# Mutating a minibinder against a Roseateles phage tail assembly chaperone

The target is a phage tail assembly chaperone from unclassified Roseateles.

Target sequence: MNKDQAPPIAFILGAALMNFTWTVNVPVPGQDQYQFAKLPLEFVQVDQAQLDKFRGIGLAEGEALPSDADIVRRVVVGWPDLKNAAGEPVPFSPEALEQLMLAPIVRSAIVATYMAAMSGGAARKNG

Starting binder sequence: SGYLEAFRNEFAGEPEERLTPEQREKLNAFYEKLKELTEKNPDRSGFYAFEYYAFLGYLISQN

The two are predicted to dock like this:
């Protein structure tokens, strides 16, 4: 009998790359060890030229090396489930994204996660 | 300290234990460079944590 569970996604030449949702693990201090807060974010996929620029390759004359915050602003486009301290949903907006990034550890975790996802993410899946 | 250290600590058991002593020496030397880069440019600490991840993956792939 047919046991199809999910059809594969067909690759379509010339189509825009699909956005994806990936969970960022943000380290927070715990008792005698780091603990992690889960932060699911929606990302856009950028092309290789843009990834190279994140690495400092192919920058235009006078163009500054991107910071973690610059990368976050470029690639984060939403979140499915973010709540404030009162437990209330926080809708995505550029202003809310800037508030999220006030903690440097948060923007660092986002960048490391995004870059690893764009490179195939193999090391963590094997662990 | 900071994000780079927190990030590496997730790998201290696995997969870093898969490295040979020679590979671990290379990883430690590279990590010291990443710490220096992070001190000079703290606004890129997330990117430097990714570079640690990528180099660790490269070393393991040579096994």
């Amino acid at each position: 009998m047919n046991k199809d569970q999910a059809p594969p996604i067909a690759f379509i030449l010339g189509a825009a790359l699909m956005n994806f949702t990936w969970t960022v693990n943000v380290p927070v201090p715990g008792q005698d060890q780091y603990q992690f807060a889960k932060l699911p974010l929606e990302f856009v996929q950028v092309d290789q030229a843009q990834l190279d620029k994140f690495r400092g390759i192919g920058l235009a004359e006078g163009e500054a090396l991107p910071s973690d915050a610059d990368i976050v602003r470029r690639v984060v486009v939403g979140w499915p489930d973010l709540k404030n301290a009162a437990g209330e949903p926080v809708p995505f907006s550029p202003e809310a994204l800037e508030q999220l990034m006030l903690a440097p550890i948060v923007r660092s975790a986002i960048v490391a996660t995004y870059m690893a996802a764009m490179s195939g993410g193999a090391a963590r899946k094997n662990g | 300290s900071g994000y780079l250290e927190a990030f590496r600590n997730e790998f201290a058991g696995e997969p870093e234990e898969r490295l040979t002593p020679e590979q671990r020496e290379k990883l430690n030397a590279f990590y010291e460079k990443l710490k220096e880069l992070t001190e000079k440019n703290p606004d890129r600490s997330g990117f430097y944590a990714f570079e640690y991840y990528a180099f660790l993956g490269y070393l393991i792939s040579q096994n």

All structures and outcomes here are computed, and none comes from an assay.

## Mutant 1: E10T, P15M

E10T with P15M is predicted to be beneficial, and this mutant becomes the parent. In the binder's first helix, E10 lies against target F36 and forms a salt bridge with R124. T10 gives up that bridge but contacts both Y34 and F36, so a small, uncharged side chain may suit these aromatics. Position 15 has no lasting target contact either way. The pose also shifts, bringing binder F11 onto F36, so neither mutation can take sole credit.

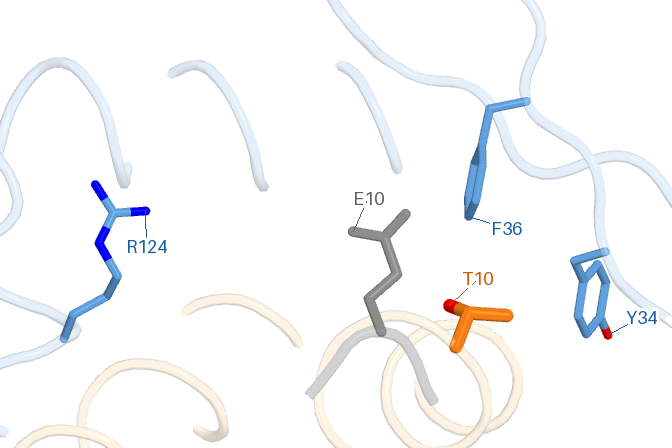
E10T with target Y34, F36 and R124, showing the old side chain in gray, the new one in orange and target residues in blue. The close-ups each come from a single predicted structure, whose polar contacts are dashed; the text follows the consensus of the predictions, so the two can differ.

## Mutant 2: Y3F, F47L, F50T

Combining Y3F, F47L and F50T is predicted to be deleterious, so the parent stays. F3 keeps the tyrosine's contacts in the first helix. In the third helix, L47 loses target F54, while T50 trades A116 and S119 for A112. Both still reach M115, but the smaller side chains probably cover this largely nonpolar surface less well than phenylalanines.

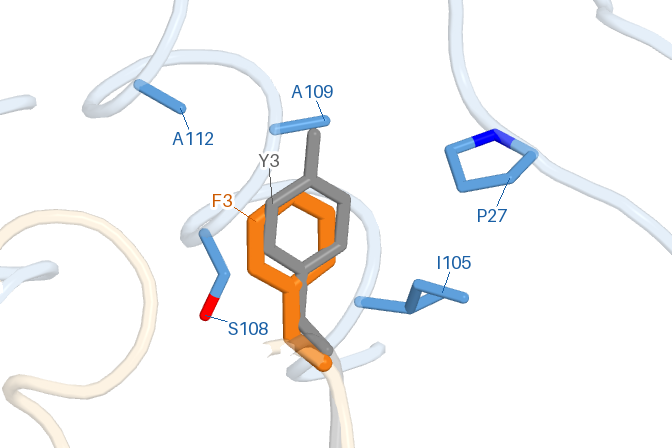
Y3F beside target P27, I105, S108, A109 and A112.

## Mutant 3: A6F, D43L, G46H

A6F, D43L and G46H together are predicted to be strongly deleterious and are dropped. No reliable complex emerges. In the parent, loop residue D43 forms a salt bridge with target R107, which leucine cannot do. G46 makes backbone hydrogen bonds to target D68 and S108, where histidine may be too bulky. A6 only grazes target Y34, and the effect of enlarging it cannot be separated out.

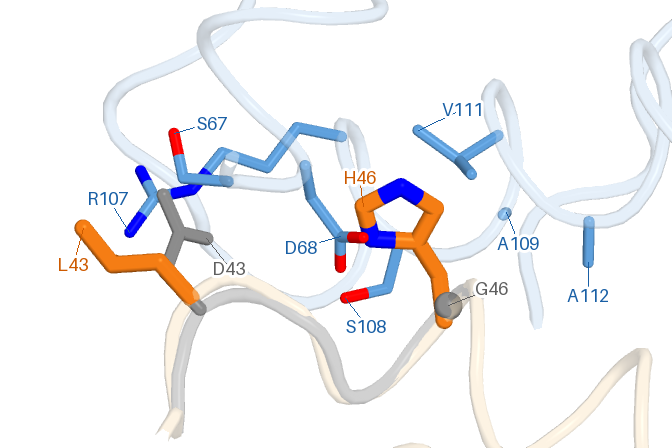
G46H and D43L, overlaid on the parent's pose, near target D68, R107 and S108.

## Mutant 4: D43N, R44I, S45Y

The prediction for D43N, R44I and S45Y is strongly deleterious, and the parent is kept. The binding mode becomes uncertain. Parent R44 hydrogen bonds to the backbone of target F54 and P66 and rests against L65 and P66. Isoleucine has no polar tip for such bonds, N43 lacks the charge to pair with target R107, and Y45 may crowd target D68.

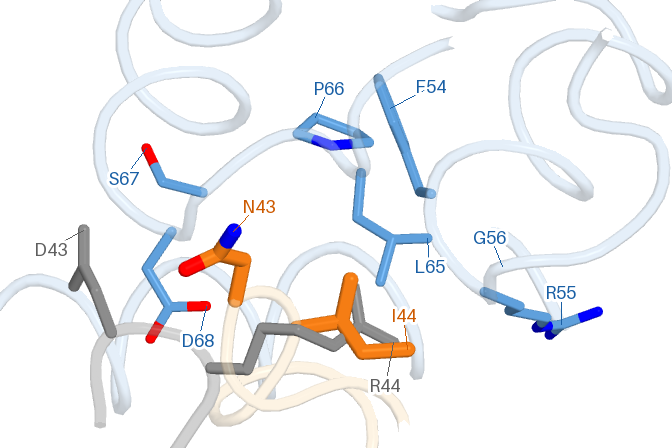
R44I and D43N near target F54, L65, P66, S67 and D68.

## Mutant 5: F55Y, G57Y

F55Y plus G57Y is predicted to be deleterious and is not kept. Both sit in the third helix, at the interface's edge. Y55 loses a faint contact with target G127, and Y57 brushes G121 instead of A123 and K125. Elsewhere, binder D43 loses target S67 while binder S45 gains a hydrogen bond to S108. These small changes do not clearly explain the decline.

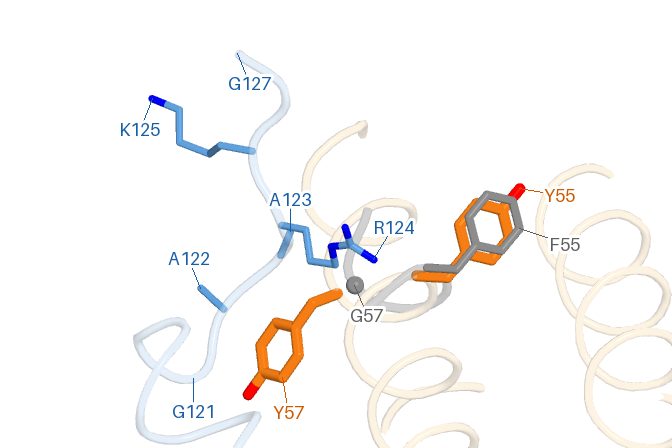
G57Y and F55Y along target G121 to K125 and G127.

## Mutant 6: R44Y, Y53I, F55Y

With R44Y, Y53I and F55Y, the predicted effect is strongly deleterious, leaving the parent in place. The mutant cannot be placed reliably on the target. Parent Y53 and F55 only skim target R124 and G127, so losing arginine's backbone hydrogen bonds is a plausible contributor, though it is not isolated.

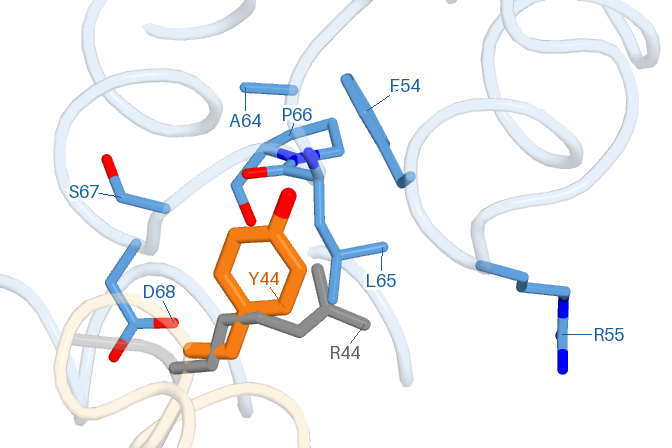
R44Y, superimposed on the parent's pose, near target F54, L65 and P66.

## Mutant 7: S1M, A6I, Y53L

S1M, A6I and Y53L are predicted to be beneficial as a set, giving a new parent. Where A6 hardly reaches target Y34, I6 nestles against P27, Y34 and I105, apparently filling a hydrophobic patch. M1 adds a light touch on Y34, and L53 settles against target A122 in place of a glancing R124 contact. Binder S45 also hydrogen bonds to target S108. I6 is an attractive explanation, but any of the mutations could contribute.

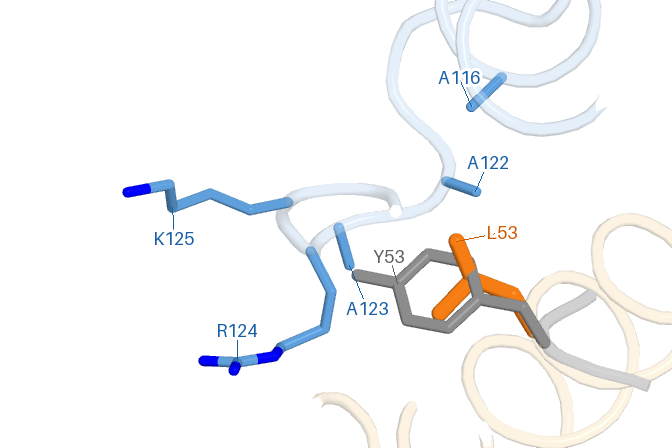
Y53L beside target A116 and A122 to K125.

## Mutant 8: I6F, R44Y, F47M

Introducing I6F, R44Y and F47M is predicted to be deleterious, so the parent stands. F6 keeps target P27 but exchanges Y34 and I105 for F36, which binder T10 and F11 both lose. Y44 hydrogen bonds to the backbone of target L65 instead of F54 and P66, so tyrosine here can still yield a modelled complex. M47 swaps target R55 for V111. The replacements find partners, but seemingly fit less well.

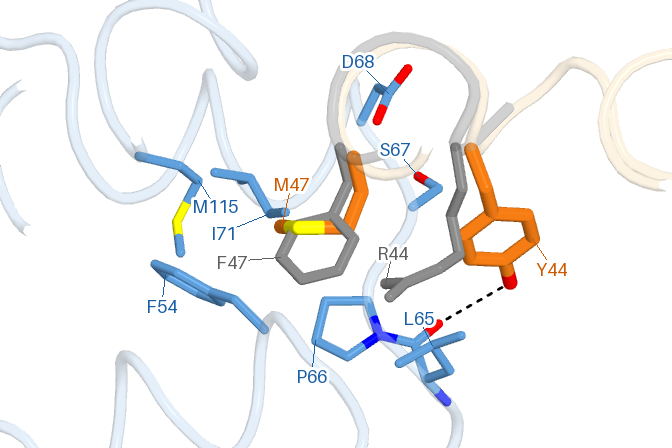
F47M and R44Y among target F54, L65, P66, D68 and M115.

## Mutant 9: I6V, R44K, G46P

I6V, R44K and G46P come out as strongly deleterious in the prediction and are discarded. No dependable pose remains to inspect. Proline lacks a backbone NH, so it would likely disrupt G46's hydrogen bonding with target D68 and S108. Lysine keeps the charge of R44 but not its branched array of donors, and valine offers less surface to the target P27 patch.

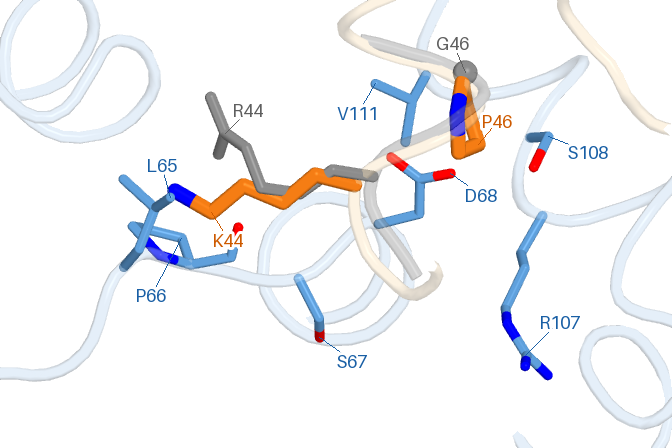
R44K and G46P, mapped onto the parent's pose, near target P66, D68 and S108.

## Mutant 10: S45N, A49Q, G57A

The set S45N, A49Q and G57A is predicted to be strongly deleterious and is not carried forward. N45 retains the backbone bond to target D68 but loses the hydrogen bond to S108. Q49 makes only marginal contacts with S108 and A112, and A57 loses a faint one with A122. Binder Y3 also leaves target P27, A109 and A112 and picks up P104, suggesting that added bulk near S108 dislodges it.

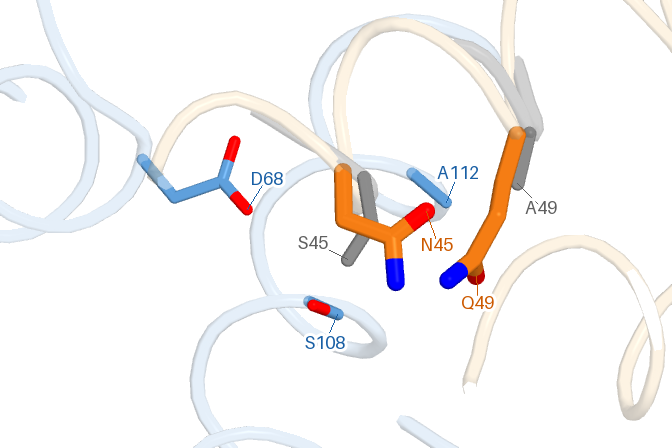
S45N and A49Q with target D68, S108 and A112.

## Mutant 11: M1S, I6F, S45A

For M1S, I6F and S45A, the prediction is strongly deleterious, and the parent is unchanged. S1 no longer brushes target Y34, F6 loses I105, and A45 has no hydroxyl to bond with S108. Both F6 mutants lose I105, hinting that isoleucine fits this patch better. The S108 bond may matter too, though gaining it did not rescue mutants 2 and 5.

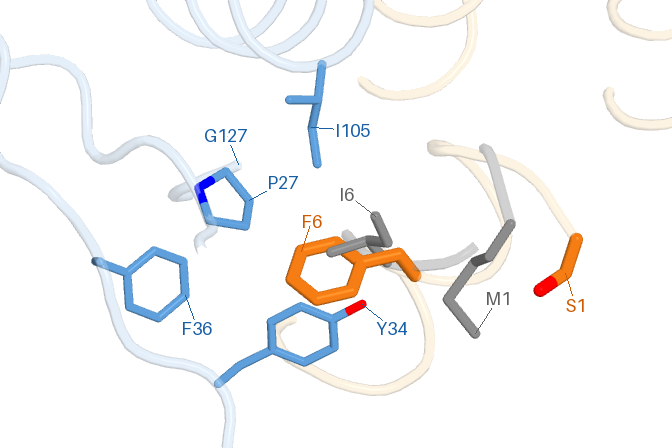
I6F and M1S near target P27, Y34, F36 and I105.

## Mutant 12: G46N, F47Y, G57P

G46N, F47Y and G57P are jointly predicted to be strongly deleterious and are set aside. The binder's placement is unresolved, as in every mutant that replaces G46, which suggests little room beside target D68 and S108. However, Y47 also adds a hydroxyl near target F54 and M115, and P57 could distort the third helix.

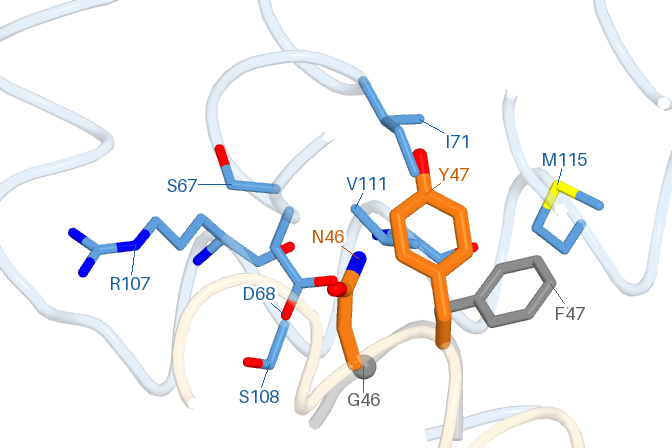
F47Y and G46N, placed on the parent's pose, near target D68, S108, V111 and M115.

## Mutant 13: G2N, F11M, L37K

G2N with F11M and L37K is predicted to be beneficial and becomes the parent. N2 gains a slight contact with target I105, and flexible, nonpolar M11 preserves the contact with F36. Position 37, in the second helix, stays clear of the target. Binder F47 adds target V111, while binder T10 loses F36. The contacts offer no clear reason for the gain.

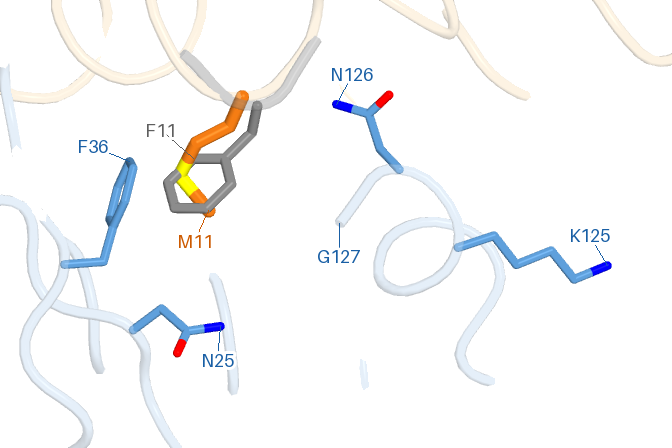
F11M with target N25, F36 and K125 to G127.

## Mutant 14: Y3F, A12L, L53M

A deleterious effect is predicted for Y3F, A12L and L53M, so the parent is retained. F3 loses target A112, M53 lies against A116 instead of grazing A123, and position 12 remains off the interface. Binder D43 also loses target S67 and its R107 salt bridge, so the cost may be indirect.

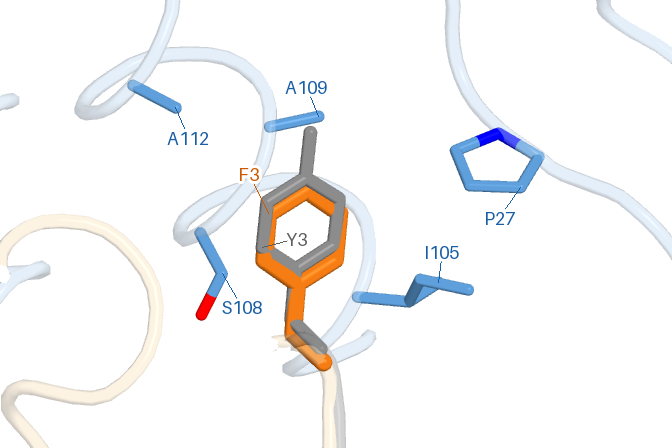
Y3F against target P27, I105, S108, A109 and A112.

## Mutant 15: T10S, R24L

T10S with R24L is predicted to be roughly neutral, and the parent stays. S10 contacts target Y34 just as T10 does, suggesting that threonine's methyl group adds little. Position 24, in the second helix, has no persistent target contact with either side chain.

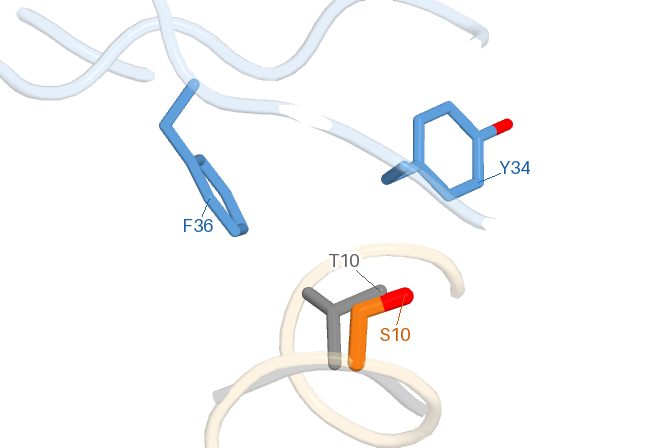
T10S next to target Y34 and F36.

## Mutant 16: Y3A, D43N, R44N

Y3A, D43N and R44N are predicted to be strongly deleterious and are not adopted. A3 only skims target I105 and S108, vacating most of the tyrosine's site. N43 keeps its backbone bond to target D68 and removes a like-charge pairing with it, but loses the R107 salt bridge. Shorter N44 retains only the bond to the P66 backbone. The pose shifts, and binder F7 moves onto target P27, I105 and A109, apparently without making up the loss.

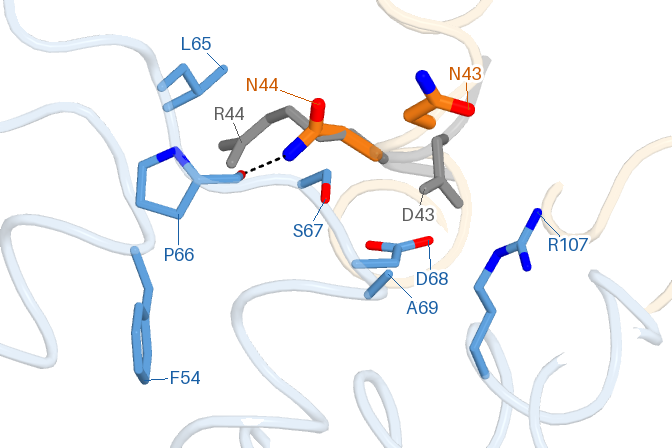
R44N and D43N near target F54, L65, P66, D68 and R107.

## What this target wants from a binder

Mutant 13 is the best design overall, predicted to be far better than the start and to form a well-defined interface. It carries S1M, G2N, A6I, E10T, F11M, P15M, L37K and Y53L.

Final binder sequence: MNYLEIFRNTMAGEMEERLTPEQREKLNAFYEKLKEKTEKNPDRSGFYAFEYLAFLGYLISQN

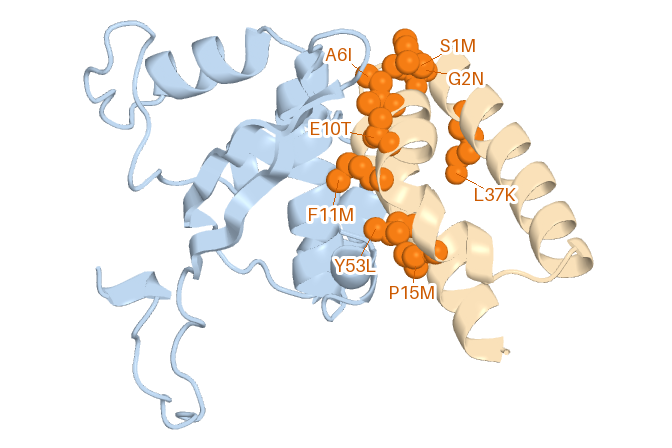
The final complex, with the target in pale blue, the binder in pale orange and side chains that differ from the start as orange spheres.

On the binder's first helix, the predictions favor tyrosine at position 3 against target P27 and the I105 to A112 surface, and isoleucine at 6 between P27, Y34 and I105. Threonine or serine at 10 suits target Y34, and a nonpolar residue at 11 covers F36.

Around the start of the third helix, they favor keeping the original residues. Binder D43 pairs with target R107, R44 bonds to the F54 and P66 backbone, and small S45 and G46 sit close to D68 and S108. Binder F47 and F50 supply aromatic bulk around target M115.

The predictions disfavor replacing binder residues 43 to 47, especially G46, shrinking Y3 or F50, and putting phenylalanine at 6 or tyrosines at 55 and 57. Since every mutant combines mutations, these preferences are inferred from groups of changes.